# Shaping a nanobody around a tyrosine of a Legionella sensor kinase

A tyrosine on a helix is the landmark of this site on a Legionella sensory histidine kinase/response regulator. Near it lie both hydrophobic side chains and a polar stretch with asparagine and threonine.

Target sequence: MENNQGKRSSDALENKPDLLNLANFPLLNEQAGLNTANSKSVLAEMLTIMVNDSLPNDLARMKEAHDLNDWESTQNIAHKIKGGAVYLGTVRLKMACQHLEHYWKSGHSELLEPLYQQVITVINDSLEAMNDWLEKHG

Starting nanobody (VHH): QVQLVESGGGLVQAGGSLRLSCAASGSTSSIDRIGWYRQAPGKERELVAAIFSIFDFIYYADSVKGRFTISRDNAKNTVYLQMNSLKPEDTAVYYCAAYIKETNEEYWGQGTQVTVSS

Structure prediction before any mutation:
């Protein structure tokens, strides 16, 4: 019974976009960030702001909105995070935020929670990747 | 496409001030970085100051911090570089440059000469 129910769930998922698999996107594409910053020194300053200020603040705001079941605010914050991710080359973070934003705008709700949890996970992984880069080059 | 026209260069004595202007036209709402580079004779071109659209982040080279201020007037599509306490070492051709992330293209003005005499 459980195996049959899991198979039906698996079959349904095979016909939907794979919004929850971001493994093929890098956490940090250095060259994309360098194209924006024009030097490693400038990129280091921009990543420092992201790591120490912008992303931690947005993470806290997103968790607060989520705790209130305010999905409109939650996805608006994801949209803001996506904007920074485009410029700095945090590609997986960009995709995580985009998937949550796009899914919410489609009017569906069943995947909002797993998409949100993916954003939280990718934020933390992205912070680690940016800190690793800064340790090597900062 | 973006076109950039610099003005405001000239000859000034050490300790003096100049204000450079960079008038931008074309697809200016797409600009992700705009700022000033300089190149002294026999030297590599270096970034002096820039405004990034992300976080309104402003960059200054260490050699100009506290002396130069970059600013923007969006109504006039113009970026300014206020240069105070000028030194002979600031003598260079100053270029305005703009970068568009979407197309990965960089646009340059023709440059304006700044000469600081002892």
């Amino acid at each position: 019974m459980e195996n049959n129910q899991g198979k039906r769930s698996s079959d349904a998922l095979e016909n939907k976009p794979d919004l929850l698999n971001l493994a093929n996107f890098p956490l940090l594409n250095e060259q994309a960030g360098l194209n924006t910053a024009n030097s490693k020194s400038v990129l280091a300053e921009m990543l420092t702001i992201m790591v120490n200020d912008s992303l931690p603040n947005d993470l806290a705001r997103m968790k607060e909105a989520h705790d209130l079941n305010d999905w409109e605010s939650t996805q608006n914050i994801a949209h803001k995070i996506k904007g920074g991710a485009v410029y700095l080359g945090t590609v997986r973070l960009k995709m995580a935020c985009q998937h949550l934003e796009h899914y919410w705008k489609s009017g569906h709700s069943e995947l909002l929670e797993p998409l949100y949890q993916q954003v939280i996970t990718v934020i933390n992984d992205s912070l680690e990747a940016m800190n690793d880069w800064l340790e090597k080059h900062g | 496409q973006v076109q950039l026209v610099e003005s405001g260069g000239g000859l000034v004595q050490a300790g003096g001030s100049l204000r450079l202007s960079c008038a931008a036209s074309g697809s200016t709402s797409s600009i992700d970085r705009i700022g000033w580079y300089r190149q002294a004779p026999g030297k590599e071109r270096e970034l002096v100051a820039a405004i990034f659209s992300i976080f309104d982040f402003i960059y200054y080279a260490d050699s100009v911090k506290g002396r130069f201020t970059i600013s923007r007037d969006n109504a006039k599509n113009t970026v300014y570089l206020q240069m105070n306490s000028l030194k002979p070492e600031d003598t260079a051709v100053y270029y305005c440059a703009a970068y568009i992330k979407e197309t990965n293209e960089e646009y340059w003005g023709q440059g304006t000469q700044v000469t600081v005499s002892s």

Numbering is sequential along each chain and follows no antibody scheme. At the start, all three of the nanobody's binding loops (CDRs) touch that tyrosine, target Tyr87. Every structure and outcome here is computed, and none is measured in a laboratory. Each variant is built on the best design so far, called the baseline, and is compared with it. All mutations are in the binder.

## 1. F52R

Problem: Is F52R, in CDR2, good or bad for binding?

Solution: Very bad, by prediction. Binder Phe52 rests against target Ala37, Val42 and Met46, and with arginine no reliable pose emerges. A charge is probably hard to bury in this hydrophobic patch.

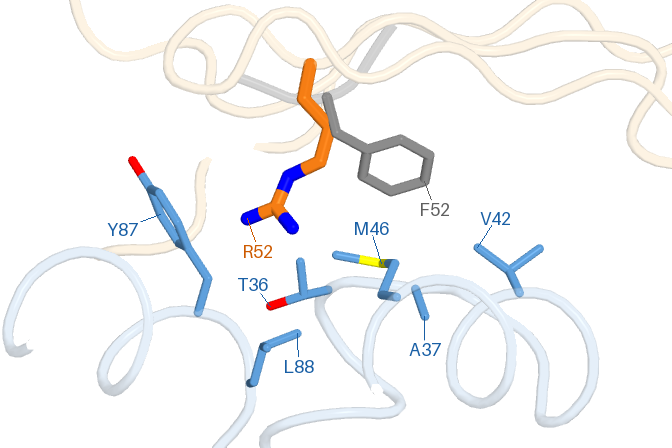
F52R overlaid on the baseline pose near Ala37, Val42 and Met46, with the old side chain gray, the new one orange and target residues blue. Throughout, dashed lines are the polar contacts of just the one model drawn; the discussion ignores those that don't recur across predictions.

## 2. F57H and K101L

Problem: Does the variant with F57H in CDR2 and K101L in CDR3 outperform the baseline?

Solution: Yes, it is predicted to bind better, and it becomes the baseline. Binder His57 loses target Met46, keeps Glu45 and Ile49, and adds a hydrogen bond to Glu45. Binder Leu101 gives up lysine's hydrogen bonds to target Ala32 and Thr36 but lies against Val86 as well as Tyr87. That surface may suit a nonpolar side chain, though either mutation could explain the gain.

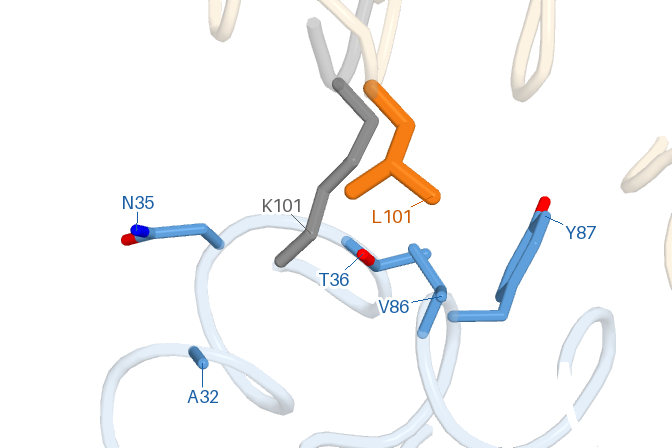
K101L beside target Ala32, Thr36, Val86 and Tyr87.

## 3. D32L and I54V

Problem: Should the pairing of D32L in CDR1 with I54V in CDR2 be avoided?

Solution: Yes, predicted binding drops. Binder Leu32 still touches target Tyr87, but the hydrogen bond is gone. The smaller binder Val54 keeps target Met46, Tyr87 and Leu88 yet no longer reaches Gly84. Either loss could matter.

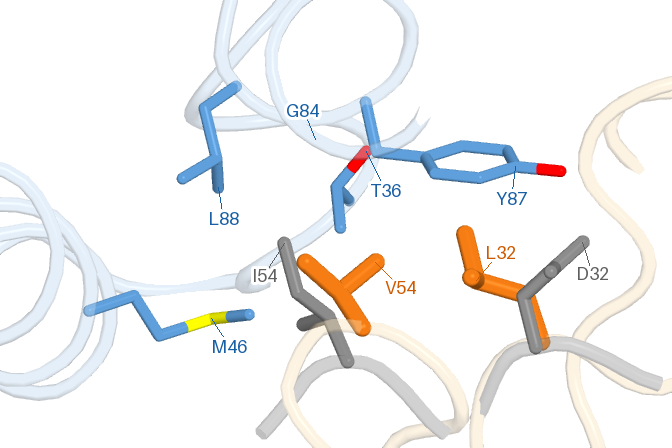
I54V and D32L around target Met46, Gly84, Tyr87 and Leu88.

## 4. R33Q, F52I and H57Y

Problem: How do R33Q, F52I and H57Y together affect complex formation?

Solution: It is predicted to be strongly disfavoured. In the baseline, Arg33 of CDR1 hydrogen-bonds to the backbone of target Asn35 and Thr36, while binder Phe52 and His57 cover the helix bearing target Val42 and Glu45. The variant cannot be placed with confidence, so the damage cannot be traced to one mutation.

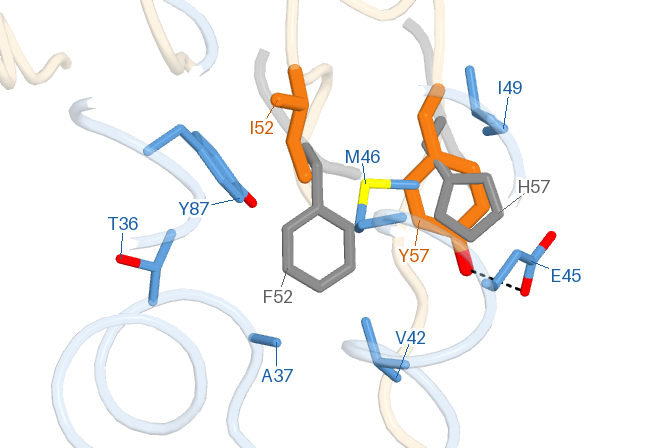
H57Y and F52I near target Val42, Glu45, Met46 and Ile49.

## 5. I54L, H57L and I58E

Problem: Would I54L, H57L and I58E, all in CDR2, be a gain or a loss?

Solution: A predicted gain, and all three are carried forward. Binder Leu54 keeps target Met46, Tyr87 and Leu88 but leaves Gly84, which suggests that contact is dispensable. Binder Leu57 trades target Glu45 and Ile49 for Met46, which binder Phe55 now touches too. Position 58 makes no lasting contact before or after. Hydrophobic packing around the methionine may help, but no mutation is tested alone.

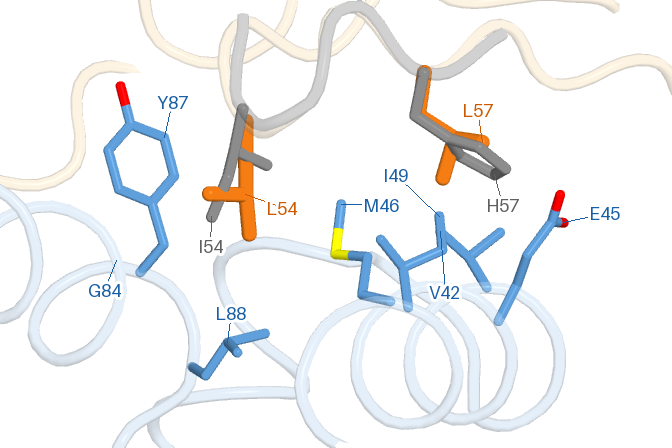
I54L and H57L with target Glu45, Met46, Tyr87 and Leu88.

## 6. L54Q, L101A and N104G

Problem: Are L54Q, L101A and N104G together good or bad for binding?

Solution: Bad, with a large predicted loss. Binder Leu54 and Leu101 both lean on target Tyr87, whereas Asn104 in CDR3 only grazes target Asn35. Making one leucine polar and shortening the other plausibly strips packing from the tyrosine, though the variant gives no trustworthy structure to check.

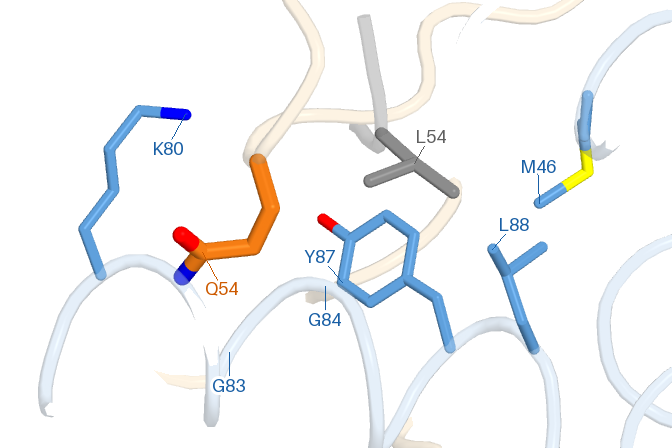
L54Q among target Met46, Gly84, Tyr87 and Leu88.

## 7. Y99H

Problem: Is it correct that Y99H, in CDR3, outperforms the baseline?

Solution: No, it is predicted to fall far short. Binder Tyr99 lies against target Asn35 and Thr36, while His99 meets Tyr87 instead. Elsewhere, binder Arg33 loses its packing against target Asn38, binder Leu54 leaves target Met46, and binder Ser53 loses its hydrogen bond to the tyrosine. The smaller ring seems to unsettle the wider interface.

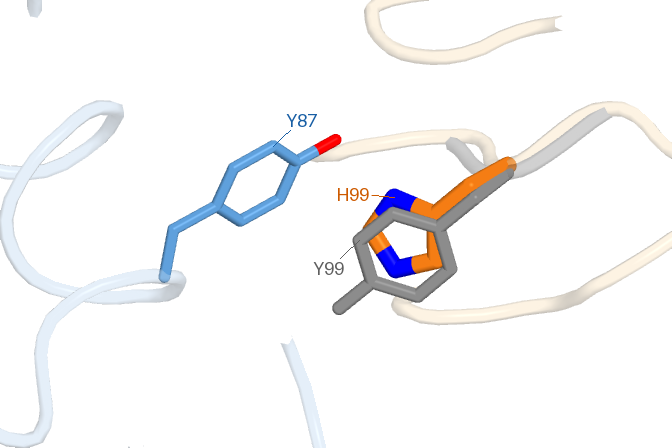
Y99H beside target Tyr87, with the old binder overlaid on the new pose.

## 8. D32L, R33L and Y99E

Problem: Should the combination of D32L, R33L and Y99E be avoided?

Solution: Yes, modelled binding falls steeply, and no dependable pose remains. Leucine side chains cannot supply hydrogen bonds like those from binder Asp32 to target Tyr87, or from binder Arg33 to the target backbone. Glutamate also removes the ring that meets target Asn35 and Thr36. Any of these could contribute.

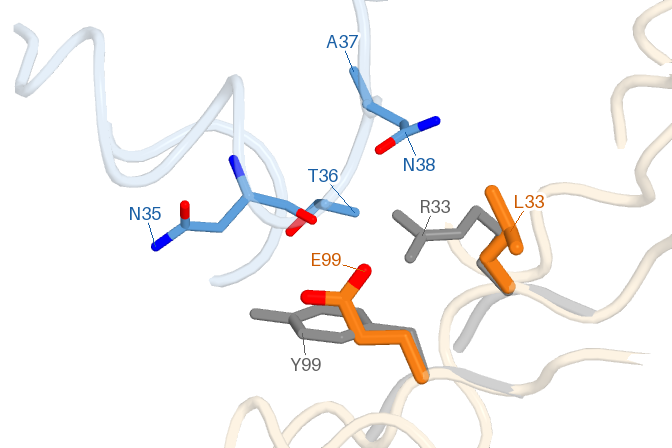
R33L and Y99E overlaid on the baseline pose near target Asn35, Thr36 and Asn38.

## 9. R33G, F52K and L57F

Problem: What do R33G, F52K and L57F do to complex formation?

Solution: They are predicted to disfavour it heavily, leaving the binder's placement uncertain. Glycine removes the side chain that bonds to target Asn35 and Thr36, and phenylalanine adds bulk beside target Met46. Lysine brings a charge to binder position 52, echoing F52R, although its share is unknown.

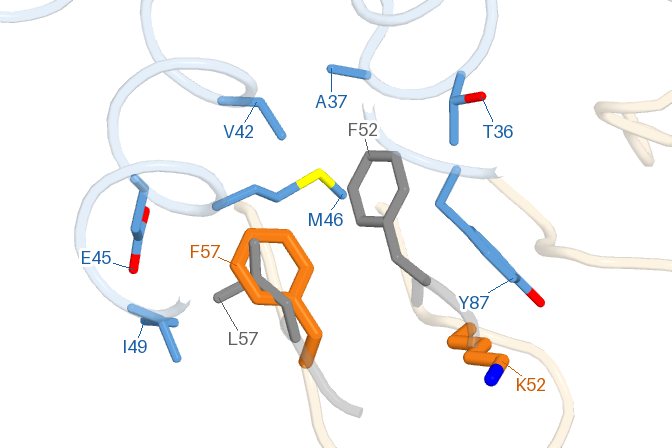
F52K and L57F overlaid on the baseline pose near target Val42, Met46 and Ile49.

## 10. L54F and F55S

Problem: Would L54F with F55S, in CDR2, be a gain or a loss?

Solution: A large predicted loss, with no convincing pose. In the baseline, binder Leu54 meets target Met46, Tyr87 and Leu88, and binder Phe55 spans target Met46, Ile49, Met50 and Ser54. A small polar serine probably cannot cover that surface, and the new ring next door may add strain.

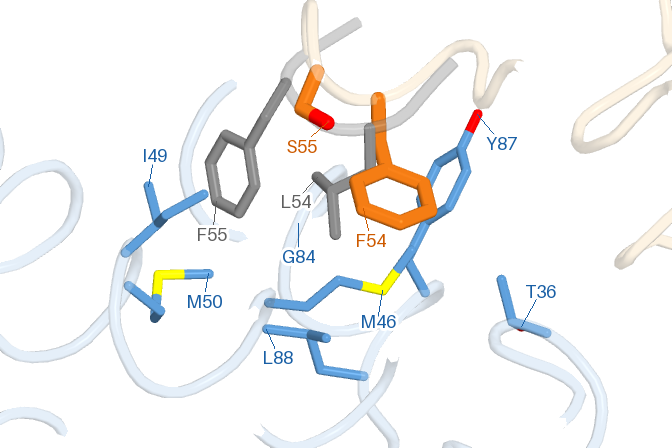
L54F and F55S overlaid on the baseline pose near target Met46, Ile49 and Tyr87.

## 11. L54F

Problem: Is L54F alone good or bad for binding?

Solution: Bad, though the predicted loss is milder than with F55S included. Binder Phe54 leaves target Met46 and Leu88 for Gly83 and Gly84, staying on Tyr87 and adding a backbone hydrogen bond there. Contacts of binder Ser53 and Phe55 shift too. The ring may be too bulky for leucine's niche.

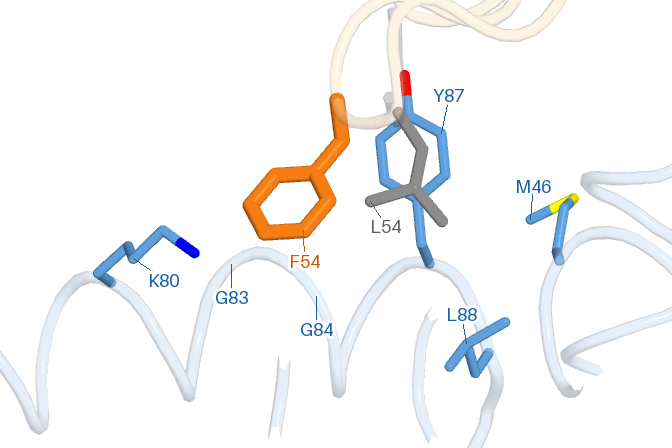
L54F among target Met46, Gly83, Gly84, Tyr87 and Leu88.

## 12. L54G

Problem: Does the L54G variant outperform the baseline?

Solution: No, it is expected to bind far worse. Glycine has no side chain to offer target Met46, Tyr87 and Leu88, and no reliable complex emerges. Taken with L54F, this suggests a need for a medium-sized hydrophobic residue.

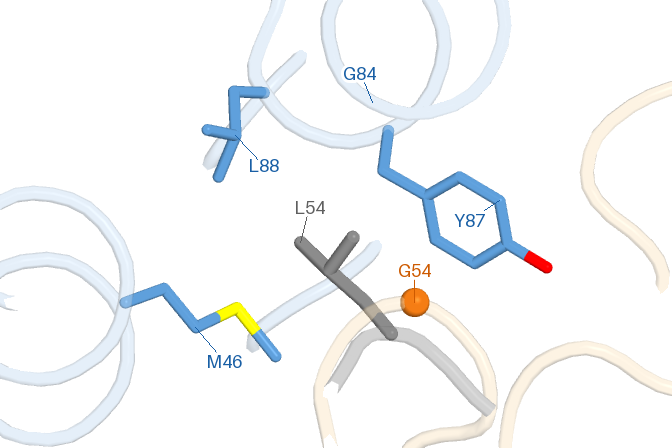
L54G overlaid on the baseline pose near target Met46, Tyr87 and Leu88.

## 13. F52L

Problem: Should F52L be avoided?

Solution: No, it boosts predicted binding and joins the baseline. Binder Leu52 keeps target Met46 and exchanges Ala37 and Val42 for Thr36 and Tyr87. Target Asn38 now hydrogen-bonds to binder Arg33 instead of framework Tyr37, and touches framework Leu47. Target Tyr87 gains contact with binder Phe55 but loses its bond to binder Ser53. Leucine may let the binder settle differently while keeping the patch nonpolar.

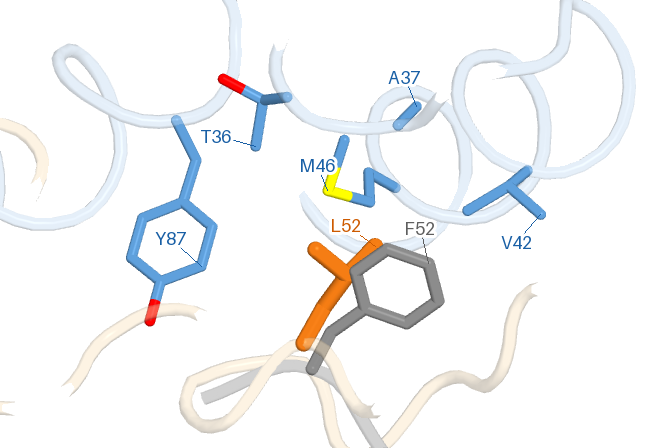
F52L with target Thr36, Ala37, Val42, Met46 and Tyr87.

## 14. R33P

Problem: How does R33P, in CDR1, affect complex formation?

Solution: It is predicted to be sharply disfavoured, with no credible pose. Binder Arg33 hydrogen-bonds to target Asn38 and the backbone of Asn35 and Thr36. Proline cannot donate these bonds and may also distort the loop.

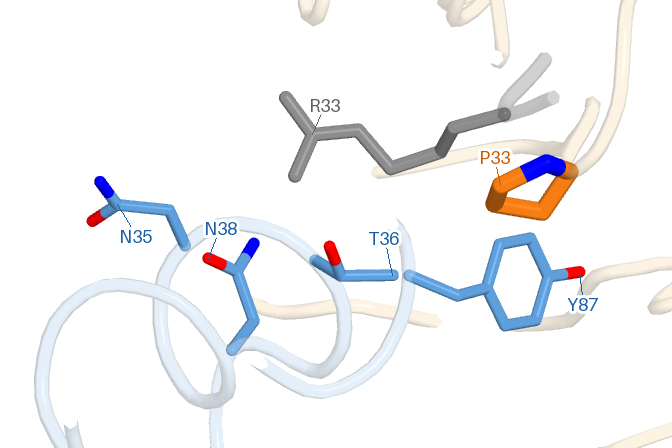
R33P near target Asn35, Thr36 and Asn38.

## 15. L101I

Problem: Would L101I, in CDR3, be a gain or a loss?

Solution: A computed gain, and it is kept. Binder Ile101 touches target Thr36, Val86 and Tyr87, just as leucine does. Binder Glu102 loses a salt bridge to target Lys82 and comes to rest on Val86. These contacts do not clearly explain the improvement.

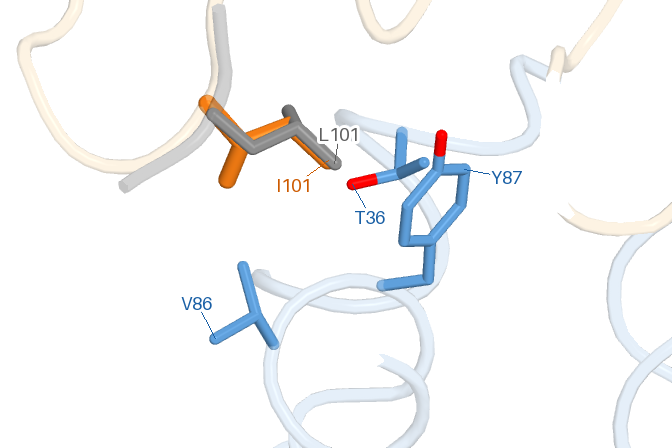
L101I against target Thr36, Val86 and Tyr87.

## 16. F55M

Problem: Is F55M, in CDR2, good or bad for binding?

Solution: Bad, by a wide predicted margin. Binder Phe55 now bridges target Met46, Ile49, Tyr87 and Leu88, and with methionine the pose becomes uncertain. Hydrophobicity alone seems insufficient, so the broad, rigid ring probably matters.

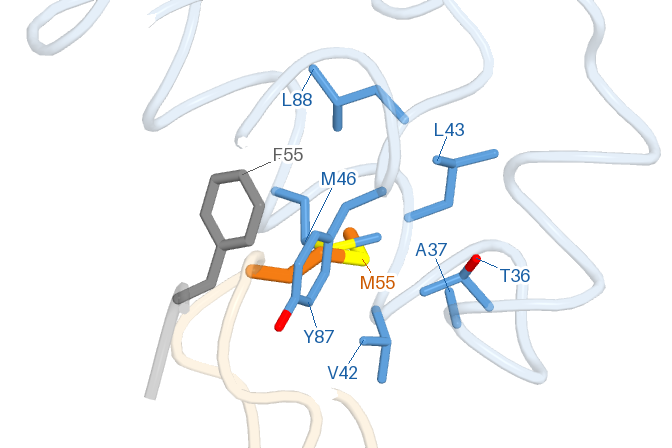
F55M overlaid on the baseline pose near target Met46, Tyr87 and Leu88.

## 17. Y59R

Problem: Is it correct that Y59R, in CDR2, outperforms the baseline?

Solution: No, predicted binding is far weaker. Binder Tyr59 covers target Asn38, Ser39 and Val42, whereas arginine yields no dependable pose. A flexible, charged chain probably cannot replace the ring's flat packing surface.

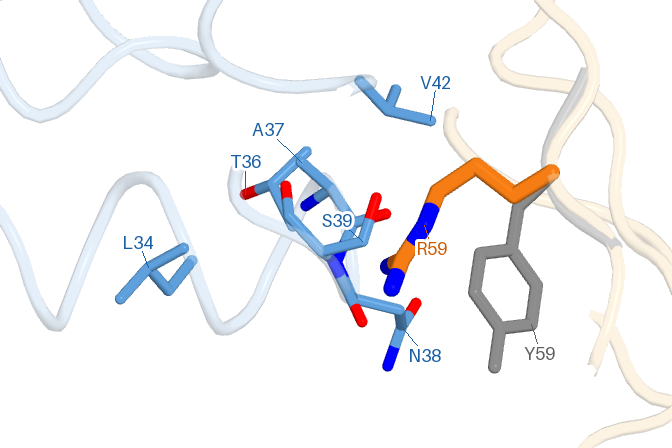
Y59R overlaid on the baseline pose near target Asn38, Ser39 and Val42.

## What this target wants

The best design is variant 15, which is predicted to bind far better than the start and has a confidently modelled interface. Relative to the start, it carries F52L, I54L, F57L, I58E and K101I.

Final sequence: QVQLVESGGGLVQAGGSLRLSCAASGSTSSIDRIGWYRQAPGKERELVAAILSLFDLEYYADSVKGRFTISRDNAKNTVYLQMNSLKPEDTAVYYCAAYIIETNEEYWGQGTQVTVSS

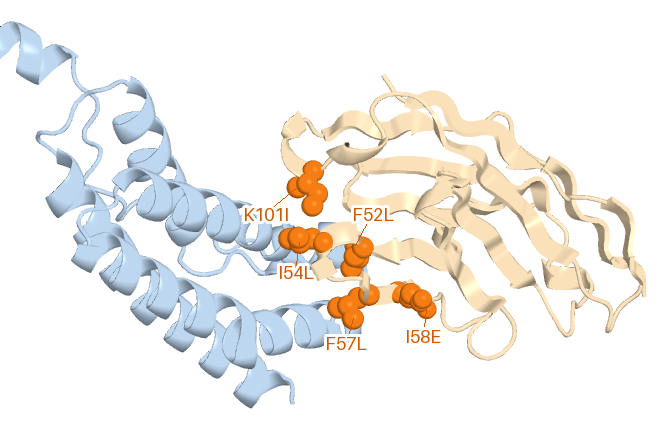
The final complex, with the target pale blue, the binder pale orange and side chains that differ from the start as orange spheres.

The predictions favour hydrophobic cover over target Met46 and Tyr87: leucine at binder positions 52 and 54, phenylalanine at 55 and isoleucine at 101. Binder Leu57 extends that cover, though its benefit is never isolated.

Around this core, they favour keeping binder Arg33 for hydrogen bonds to target Asn35, Thr36 and Asn38, and keeping the binder's tyrosines at 59 and 99, although Tyr99 is not among the final contacts. Binder Asp32 bonds to target Tyr87 and seems worth retaining, on evidence from combined mutations only.

They disfavour positive charge at 52 or 59, glycine or phenylalanine at 54, loss of the ring at 55, proline at 33 and histidine at 99. Even among nonpolar side chains, size and shape appear to decide the fit.